A surface crowded with glutamates and aspartates is awkward to bind, because covering a carboxylate strips away water that the interface must somehow replace. This site, on a DUF3168 domain-containing protein from Nocardiopsis, posed that problem across a helix and a long loop, with a few hydrophobic residues among the charges.

Target: MIVQPFRDVEDLVADHLRERLPDFPSEWAGTPVVTESFPSREPGEEPELTVRCEESGGNHPITQQALVRVSAWADDRDDAKTLAHLAHAALLEHAGDAAIVSVRQVDGVVAGFDPEVPEPHATFTVLVTQRPTGVV

Starting antibody Fv: VH: EVTLKESGPALVKPTQTLTLTCTFSGFSLSAYGFIAGWIRQPPGKALEWLANIDGQSEKHYNPSLKNRLTISKDTSKNQVVLTMTNMDPVDTATYYCARTKQGYFAVWGQGTMVTVSS VL: DIQMTQSPSSLSASVGDRVTITCLASEDLFNYLAWYQQKPGKAPKLLIYAANKLESGVPSRFSGSGSGTDYTLTISSLQPEDFATYYCQQYKRLPWTFGGGTKVEIK

Predicted complex (target, then binder):
């Protein structure tokens, strides 16, 4: 069996956000980025970004595409939306590198519409196209 | 105040399966993100991360041990359970459970020493 | 996997000394690094998270610094109760990995 290694897309997206966070307004520059569906923050704690790959596939062995959901979590819905918009813009500005071919918009930022999630949050999805990086 | 306590056997024979239980107090296992992990430490050696589980029962395993580890939670008992198969004397260690936040371990249990020998 | 190299492996110091422990990562951690103190026979205790944020209840003589791949734990004035082994841990990406530890002995 041949295993075509692609770097974990959640890690790639998280690293890009971490690189860009210092360019965010100062109140957001220290935001933790976590590769999970949900935050580990408690009410009253700092905002958090979560990164989750929802689906992956593509033109193996040449490239892999992934739908990556990014959510911003905060005590205030407007703060969550602001942080999500900043993260969305930062990802869409990705120029490509050795691991990532492109990041493309799938949808806009959506907030406050999931009744199953009790914390204020805002979410978007991007399409990430990856290059293989590993050894079989 | 969050506290954790490990329980399980102190002695296990080679090839047997180890089952360890971590009981939480002061923290709900229904929390969404990362909630609990297991770390071990052989006598006189460094710490090694084993497994983690979140509030939605998503699980993460150290790939060097993945085929041997199972982590689960029982929300009604406020417990996290680690199972490790095919124990070997090199697995002799103190096993800790810990409250996980964003990937770091905020609160640790006291640990339970597990010896694997004939 | 992210390799964590901790140095020194051990050191001896006197009460009142400034102690510095370093941790090198095989890649940029973006400050996703924690420091733990472990006294003999006890569980580790979190000291520092996010490279430089002091955990609640930890004495202010402990501080974390560094960025990128190079991180440092500093004890500004060593106290008798600081005799312990110290570990760094990266939590940037799975699998989470620890440094080999630094044993601090009081002369």
């Amino acid at each position: 069996m041949i295993v075509q290694p692609f770097r974990d897309v959640e890690d790639l997206v998280a690293d890009h956000l971490r690189e860009r966070l210092p360019d965010f307004p100062s109140e957001w520059a220290g935001t933790p980025v976590v590769t999970e569906s949900f935050p580990s923050r408690e009410p009253g704690e700092e905002p958090e970004l979560t990164v989750r790959c929802e689906e992956s596939g593509g033109n193996h062995p040449i490239t892999q595409q992934a739908l990556v959901r990014v959510s911003a979590w905060a005590d205030d819905r407007d703060d969550a939306k602001t942080l999500a918009h900043l993260a969305h813009a930062a990802l869409l500005e990705h120029a490509g590198d050795a691991a990532i071919v492109s990041v493309r918009q799938v949808d806009g930022v959506v907030a406050g519409f999931d009744p199953e999630v009790p914390e204020p949050h805002a979410t978007f999805t991007v399409l990430v196209t990856q290059r293989p990086t590993g050894v079989v | 105040e969050v506290t954790l306590k490990e329980s399980g056997p102190a002695l296990v024979k080679p090839t047997q399966t180890l089952t360890l239980t971590c009981t939480f107090s002061g923290f709900s296992l229904s929390a969404y993100g990362f909630i609990a992990g297991w770390i071990r430490q052989p006598p006189g050696k460094a710490l090694e991360w084993l497994a983690n589980i979140d509030g939605q029962s998503e699980k993460h395993y150290n790939p060097s041990l993945k085929n041997r580890l199972t982590i689960s939670k029982d929300t009604s008992k406020n417990q996290v359970v680690l199972t490790m198969t095919n124990m070997d004397p090199v697995d002799t260690a103190t096993y800790y459970c810990a409250r996980t936040k964003q990937g770091y371990f905020a609160v640790w249990g006291q640990g339970t020493m597990v010896t694997v020998s004939s | 996997d992210i390799q964590m190299t901790q140095s020194p492996s051990s050191l001896s110091a006197s009460v009142g000394d400034r102690v510095t422990i370093t941790c090198l990562a095989s890649e940029d951690l973006f400050n996703y690094l924690a420091w733990y103190q472990q006294k003999p026979g006890k569980a580790p205790k979190l000291l520092i998270y996010a490279a430089n944020k002091l955990e609640s209840g930890v004495p202010s003589r402990f501080s974390g610094s560094g960025s990128g791949t190079d991180y440092t734990l500093t004890i500004s004035s060593l106290q008798p109760e600081d005799f312990a082994t110290y570990y760094c841990q990266q939590y940037k990406r799975l699998p989470w990995t620890f440094g080999g530890g630094t044993k601090v002995e009081i002369k």

All structures and binding effects here came from computation, and none was measured. Residues are numbered sequentially along each chain, and "heavy" and "light" always refer to the antibody.

## Variant 1: heavy 34

According to the prediction, changing heavy phenylalanine 34 to leucine gave better binding than the starting design. In CDR-H1, the phenylalanine had rested against target Val34 and Glu36, while leucine kept only the Glu36 contact. The contacts alone did not explain the gain. Leucine was carried forward.

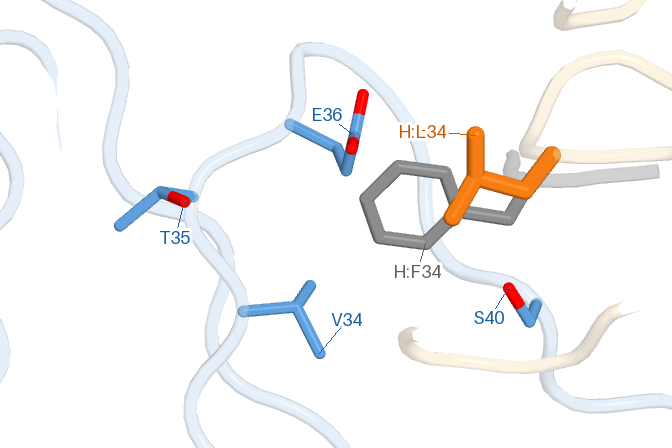
Heavy phenylalanine 34 (old side chain, gray) to leucine (new side chain, orange), with target Val34, Thr35, Glu36 and Ser40 in blue. In every panel, a dashed line is a polar contact in that particular model; the text goes by what most predictions agree on, which may be fewer bonds.

## Variant 2: heavy 34, light 30 and 93

Heavy leucine 34 to tryptophan, light phenylalanine 30 to glutamate and light arginine 93 to asparagine together greatly weakened predicted binding relative to the best design so far. No reliable complex emerged. Light Phe30 had covered target Asp15, Arg18 and Glu19 on the helix, so a glutamate there may have been repelled by the two acids, although its effect was not isolated.

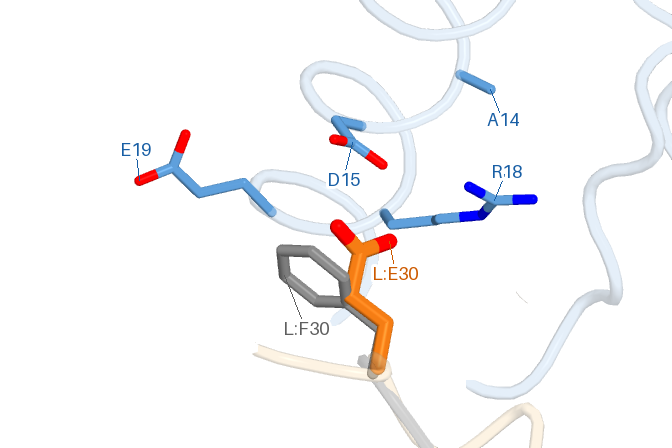
Light phenylalanine 30 to glutamate, overlaid on the earlier design's pose beside target Asp15, Arg18 and Glu19.

## Variant 3: light 94

With light leucine 94 changed to arginine, modelled binding was enhanced. The leucine, in CDR-L3, had made no consistent contact, whereas arginine reached target Glu36 and formed a salt bridge. Giving that carboxylate a positive partner probably accounted for the gain, and the substitution was kept.

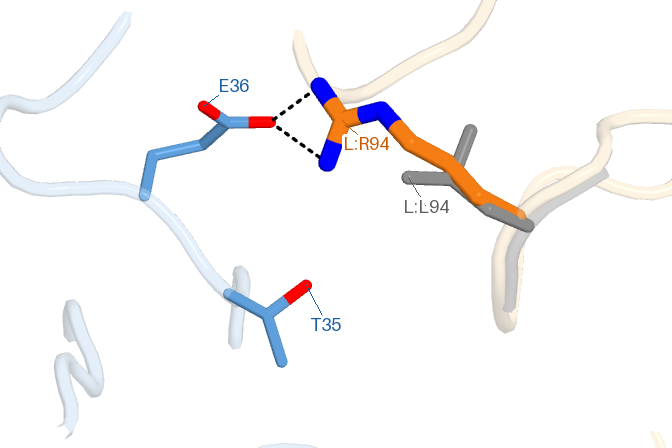
Light leucine 94 to arginine, with target Thr35 and Glu36.

## Variant 4: heavy 33, light 32 and 53

The variant combining heavy glycine 33 to leucine, light tyrosine 32 to phenylalanine and light lysine 53 to arginine was predicted to bind far worse than the best design so far. Light Arg53 preserved the salt bridge to target Glu46, but light Phe32 lacked the hydroxyl that had bonded to the backbone of target Val33. Heavy Leu33 found no steady partner where glycine had grazed target Phe38 and Pro39, and neighbouring contacts shifted. Its bulk may have disturbed CDR-H1, but the blame could not be apportioned.

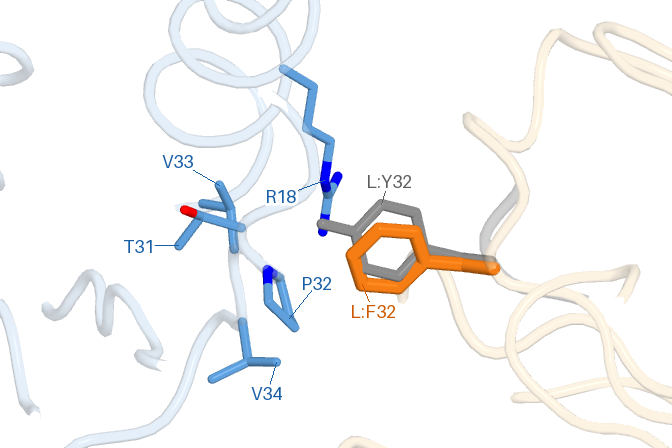
Light tyrosine 32 to phenylalanine, with target Arg18, Pro32 and Val33.

## Variant 5: heavy 56 and 102, light 32

Changing heavy glutamine 56 to tryptophan, heavy glutamine 102 to methionine and light tyrosine 32 to lysine sharply weakened computed binding. Heavy Gln56 had leaned on target Phe38, heavy Gln102 had hydrogen-bonded to target Glu48, and light Tyr32 had lain against target Arg18. Methionine cannot donate that bond, and lysine might repel the arginine, but the new pose was too uncertain to check either idea.

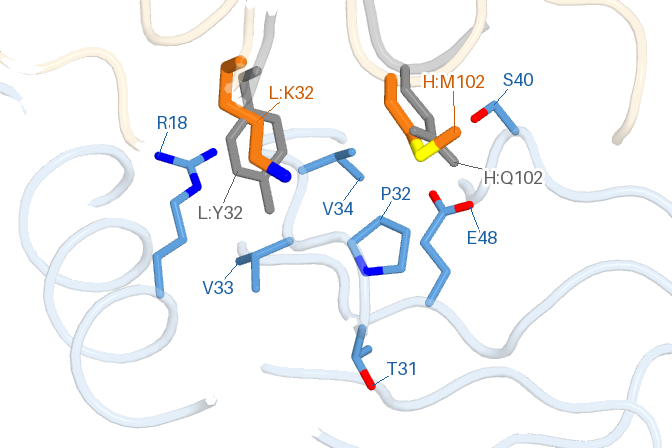
Heavy glutamine 102 to methionine and light tyrosine 32 to lysine, with target Arg18, Pro32, Val34 and Glu48.

## Variant 6: heavy 34, light 32 and 93

This variant carried heavy leucine 34 to isoleucine, light tyrosine 32 to phenylalanine and light arginine 93 to lysine; predicted binding was greatly diminished. Heavy Ile34 still met target Glu36, but light Phe32 lost both packing and hydrogen bonding with target Val33, and light Lys93 only brushed target Asp11. Small losses from conservative substitutions may have added up.

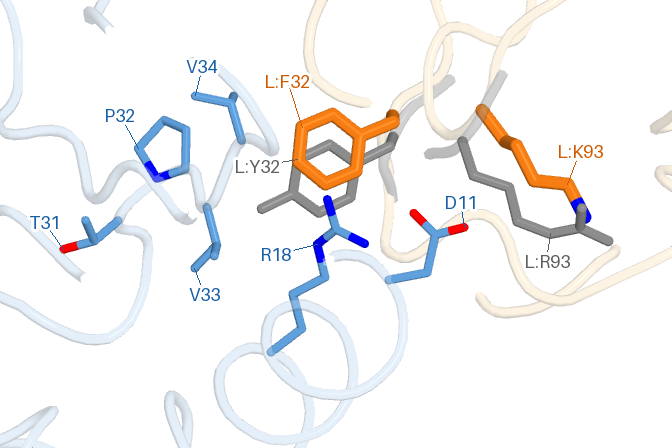
Light tyrosine 32 to phenylalanine and arginine 93 to lysine, with target Asp11, Arg18 and Val33.

## Variant 7: light 93

According to the prediction, the light arginine 93 to serine variant bound about as well as the best design so far. Arginine had rested against target Asp11 without a salt bridge, and serine hardly reached it. That packing apparently mattered little, or new hydrogen bonds elsewhere compensated. Arginine stayed.

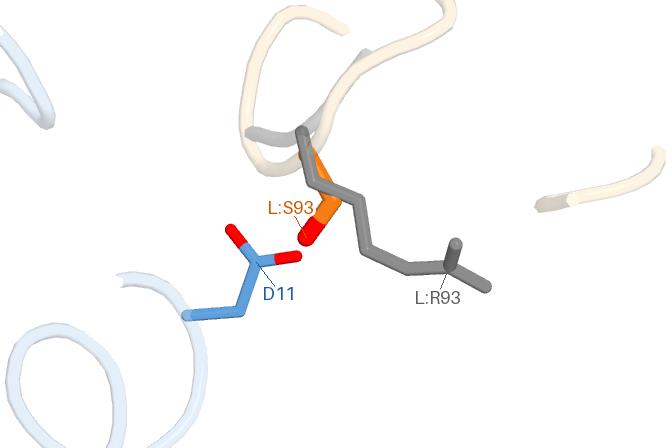
Light arginine 93 to serine, with target Asp11.

## Variant 8: heavy 102

In CDR-H3, heavy glutamine 102 to histidine left modelled binding essentially as it was. Histidine retained the packing against target Pro32 and Val34 and the hydrogen bonds to target Ser40 and Glu48, suggesting that either polar residue could do this job. It was not adopted.

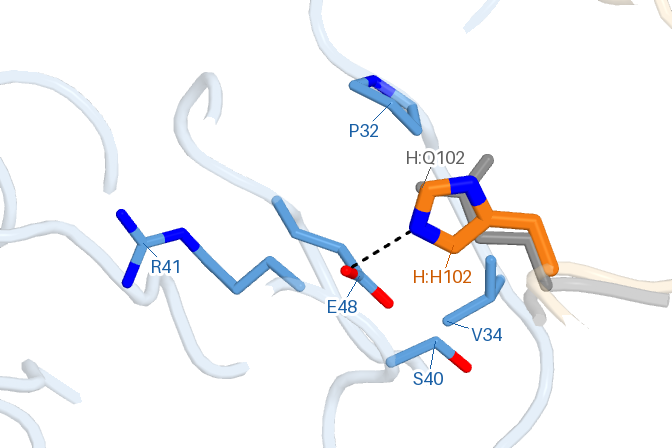
Heavy glutamine 102 to histidine, with target Pro32, Val34, Ser40 and Glu48.

## Variant 9: light 53, 93 and 94

The light chain took lysine 53 to asparagine, arginine 93 to isoleucine and arginine 94 to tyrosine; computed binding fell steeply. The antibody could not be placed with confidence. The substitutions removed three positive charges, including the salt-bridge partners of target Glu46 and Glu36, which was plausibly costly against so acidic a surface.

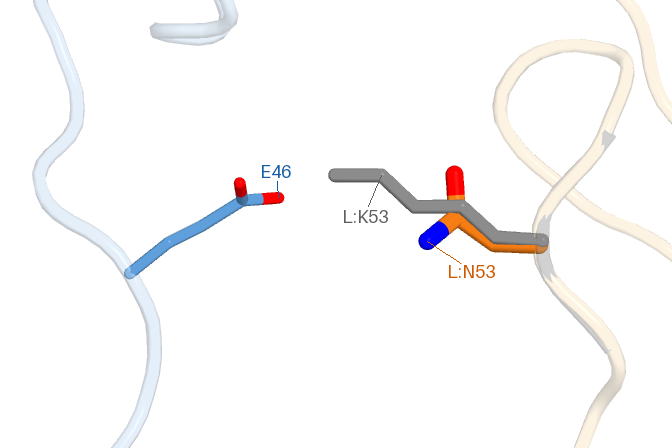
Light lysine 53 to asparagine, overlaid on the earlier design's pose beside target Glu46.

## Variant 10: light 32

The light tyrosine 32 to asparagine variant was predicted to bind much like the best design so far, and was not kept. Asparagine only skimmed target Arg18 and Val33 and lost the backbone hydrogen bond. That bond therefore looked dispensable, making its loss alone a poor explanation for variants 4 and 6.

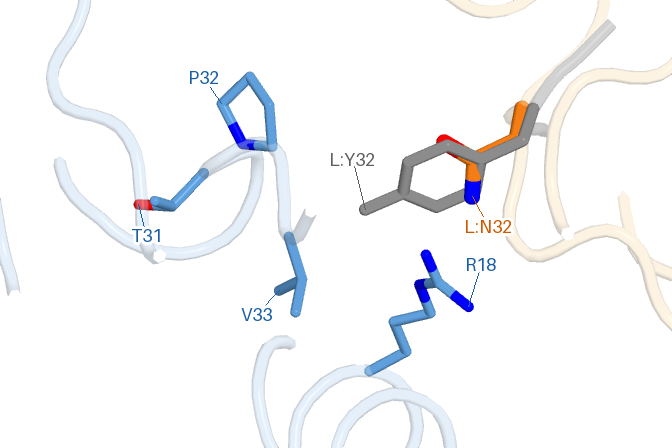
Light tyrosine 32 to asparagine, with target Arg18, Pro32 and Val33.

## Variant 11: heavy 27

In CDR-H1, heavy phenylalanine 27 to alanine left expected binding about the same. Neither residue engaged the target consistently, and the contacts gained and lost elsewhere had no evident net effect. Phenylalanine remained.

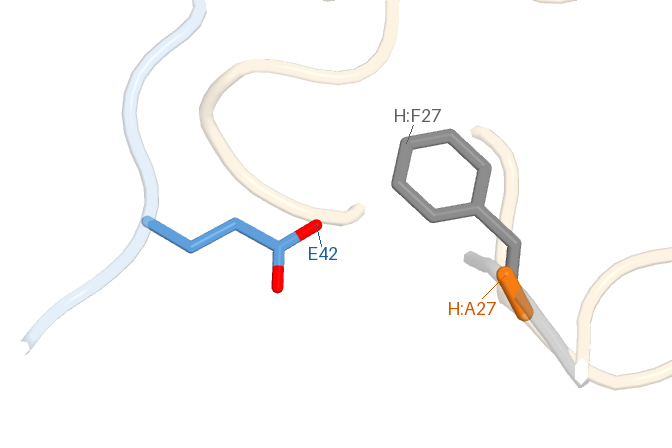
Heavy phenylalanine 27 to alanine, with target Glu42.

## Variant 12: heavy 34, light 93 and 94

With heavy leucine 34 to valine, light arginine 93 to isoleucine and light arginine 94 to lysine, predicted binding was diminished. Light Lys94 kept the salt bridge to target Glu36 and added hydrogen bonds to target Thr35, while light Ile93 still touched target Asp11. However, heavy Val34 lost contact with the target, and heavy Gln102 lost its bond to target Glu48. Similar losses were tolerated in variant 11, so the contacts offered no clear cause.

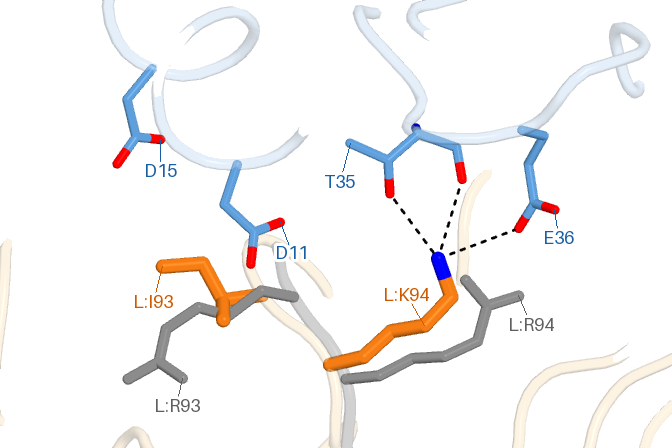
Light arginine 94 to lysine and arginine 93 to isoleucine, with target Asp11, Asp15, Thr35 and Glu36.

## Variant 13: heavy 33

By the prediction, the heavy glycine 33 to serine variant bound about the same as the best design so far. Serine settled against target Ser40, while neighbouring heavy Tyr32 traded contacts with target Phe38 and Glu116 for ones with Glu119. The exchange appeared roughly even, and glycine stayed.

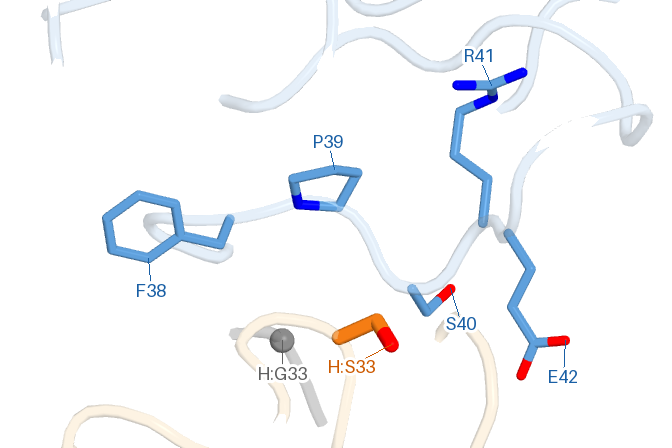
Heavy glycine 33 to serine, with target Phe38, Pro39 and Ser40.

## Variant 14: heavy 33 and 100, light 96

Heavy glycine 33 to asparagine, heavy threonine 100 to valine and light tryptophan 96 to tyrosine together strengthened predicted binding, and all were kept. Heavy Asn33 lay against target Ser40 and hydrogen-bonded to the backbone of target Arg41, a bond serine had not made. Heavy Val100 and light Tyr96, like their predecessors, only grazed target Ser40 and Glu36, respectively. The amide's extra reach was a plausible contributor, but no variant tested it alone.

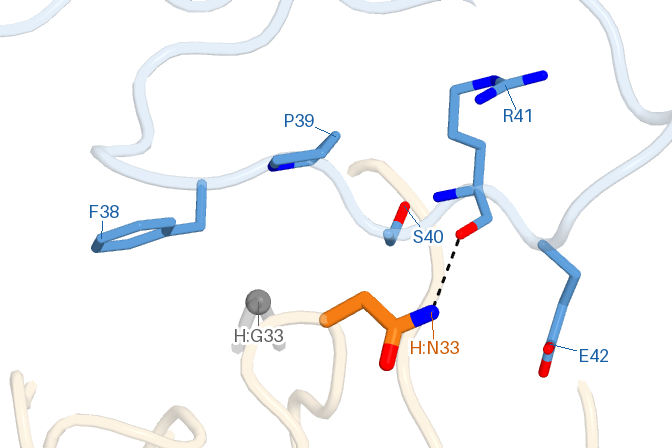
Heavy glycine 33 to asparagine, with target Pro39, Ser40 and Arg41.

## What the predictions favored

Variant 14 was the best overall, with a confidently modelled interface and far better predicted binding than the start. It carried heavy Asn33, Leu34 and Val100, plus light Arg94 and Tyr96.

Final design: VH: EVTLKESGPALVKPTQTLTLTCTFSGFSLSAYNLIAGWIRQPPGKALEWLANIDGQSEKHYNPSLKNRLTISKDTSKNQVVLTMTNMDPVDTATYYCARVKQGYFAVWGQGTMVTVSS VL: DIQMTQSPSSLSASVGDRVTITCLASEDLFNYLAWYQQKPGKAPKLLIYAANKLESGVPSRFSGSGSGTDYTLTISSLQPEDFATYYCQQYKRRPYTFGGGTKVEIK

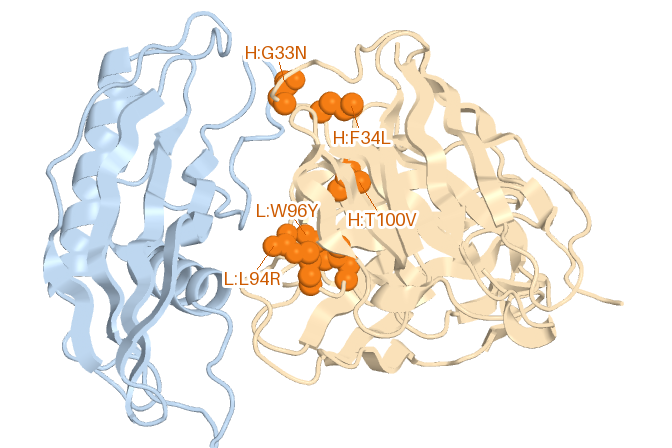
The final complex, with the target in pale blue, the antibody in pale orange and side chains that differ from the start as orange spheres.

The predictions favored positive side chains placed where they could pair with target acids. Light Arg94 bridged to Glu10 and Glu36, light Lys53 to Glu46, light Lys92 to Asp15, heavy Arg99 to Glu42 and heavy Lys101 to Glu45. Aromatic rings supplied packing, with light Phe30 on the target helix and heavy Tyr32 against target Phe38 and Pro118.

They also favored leucine over phenylalanine at heavy 34, and accepted glutamine or histidine at heavy 102. Heavy 33 accommodated glycine or a small polar residue, with asparagine in the best combination, while light 32 tolerated asparagine and light 93 serine. The things to avoid, though seen only in combinations, were an acid at light 30, lysine or phenylalanine at light 32, added hydrophobic bulk at heavy 33 or 34, and removal of the light chain's salt bridges.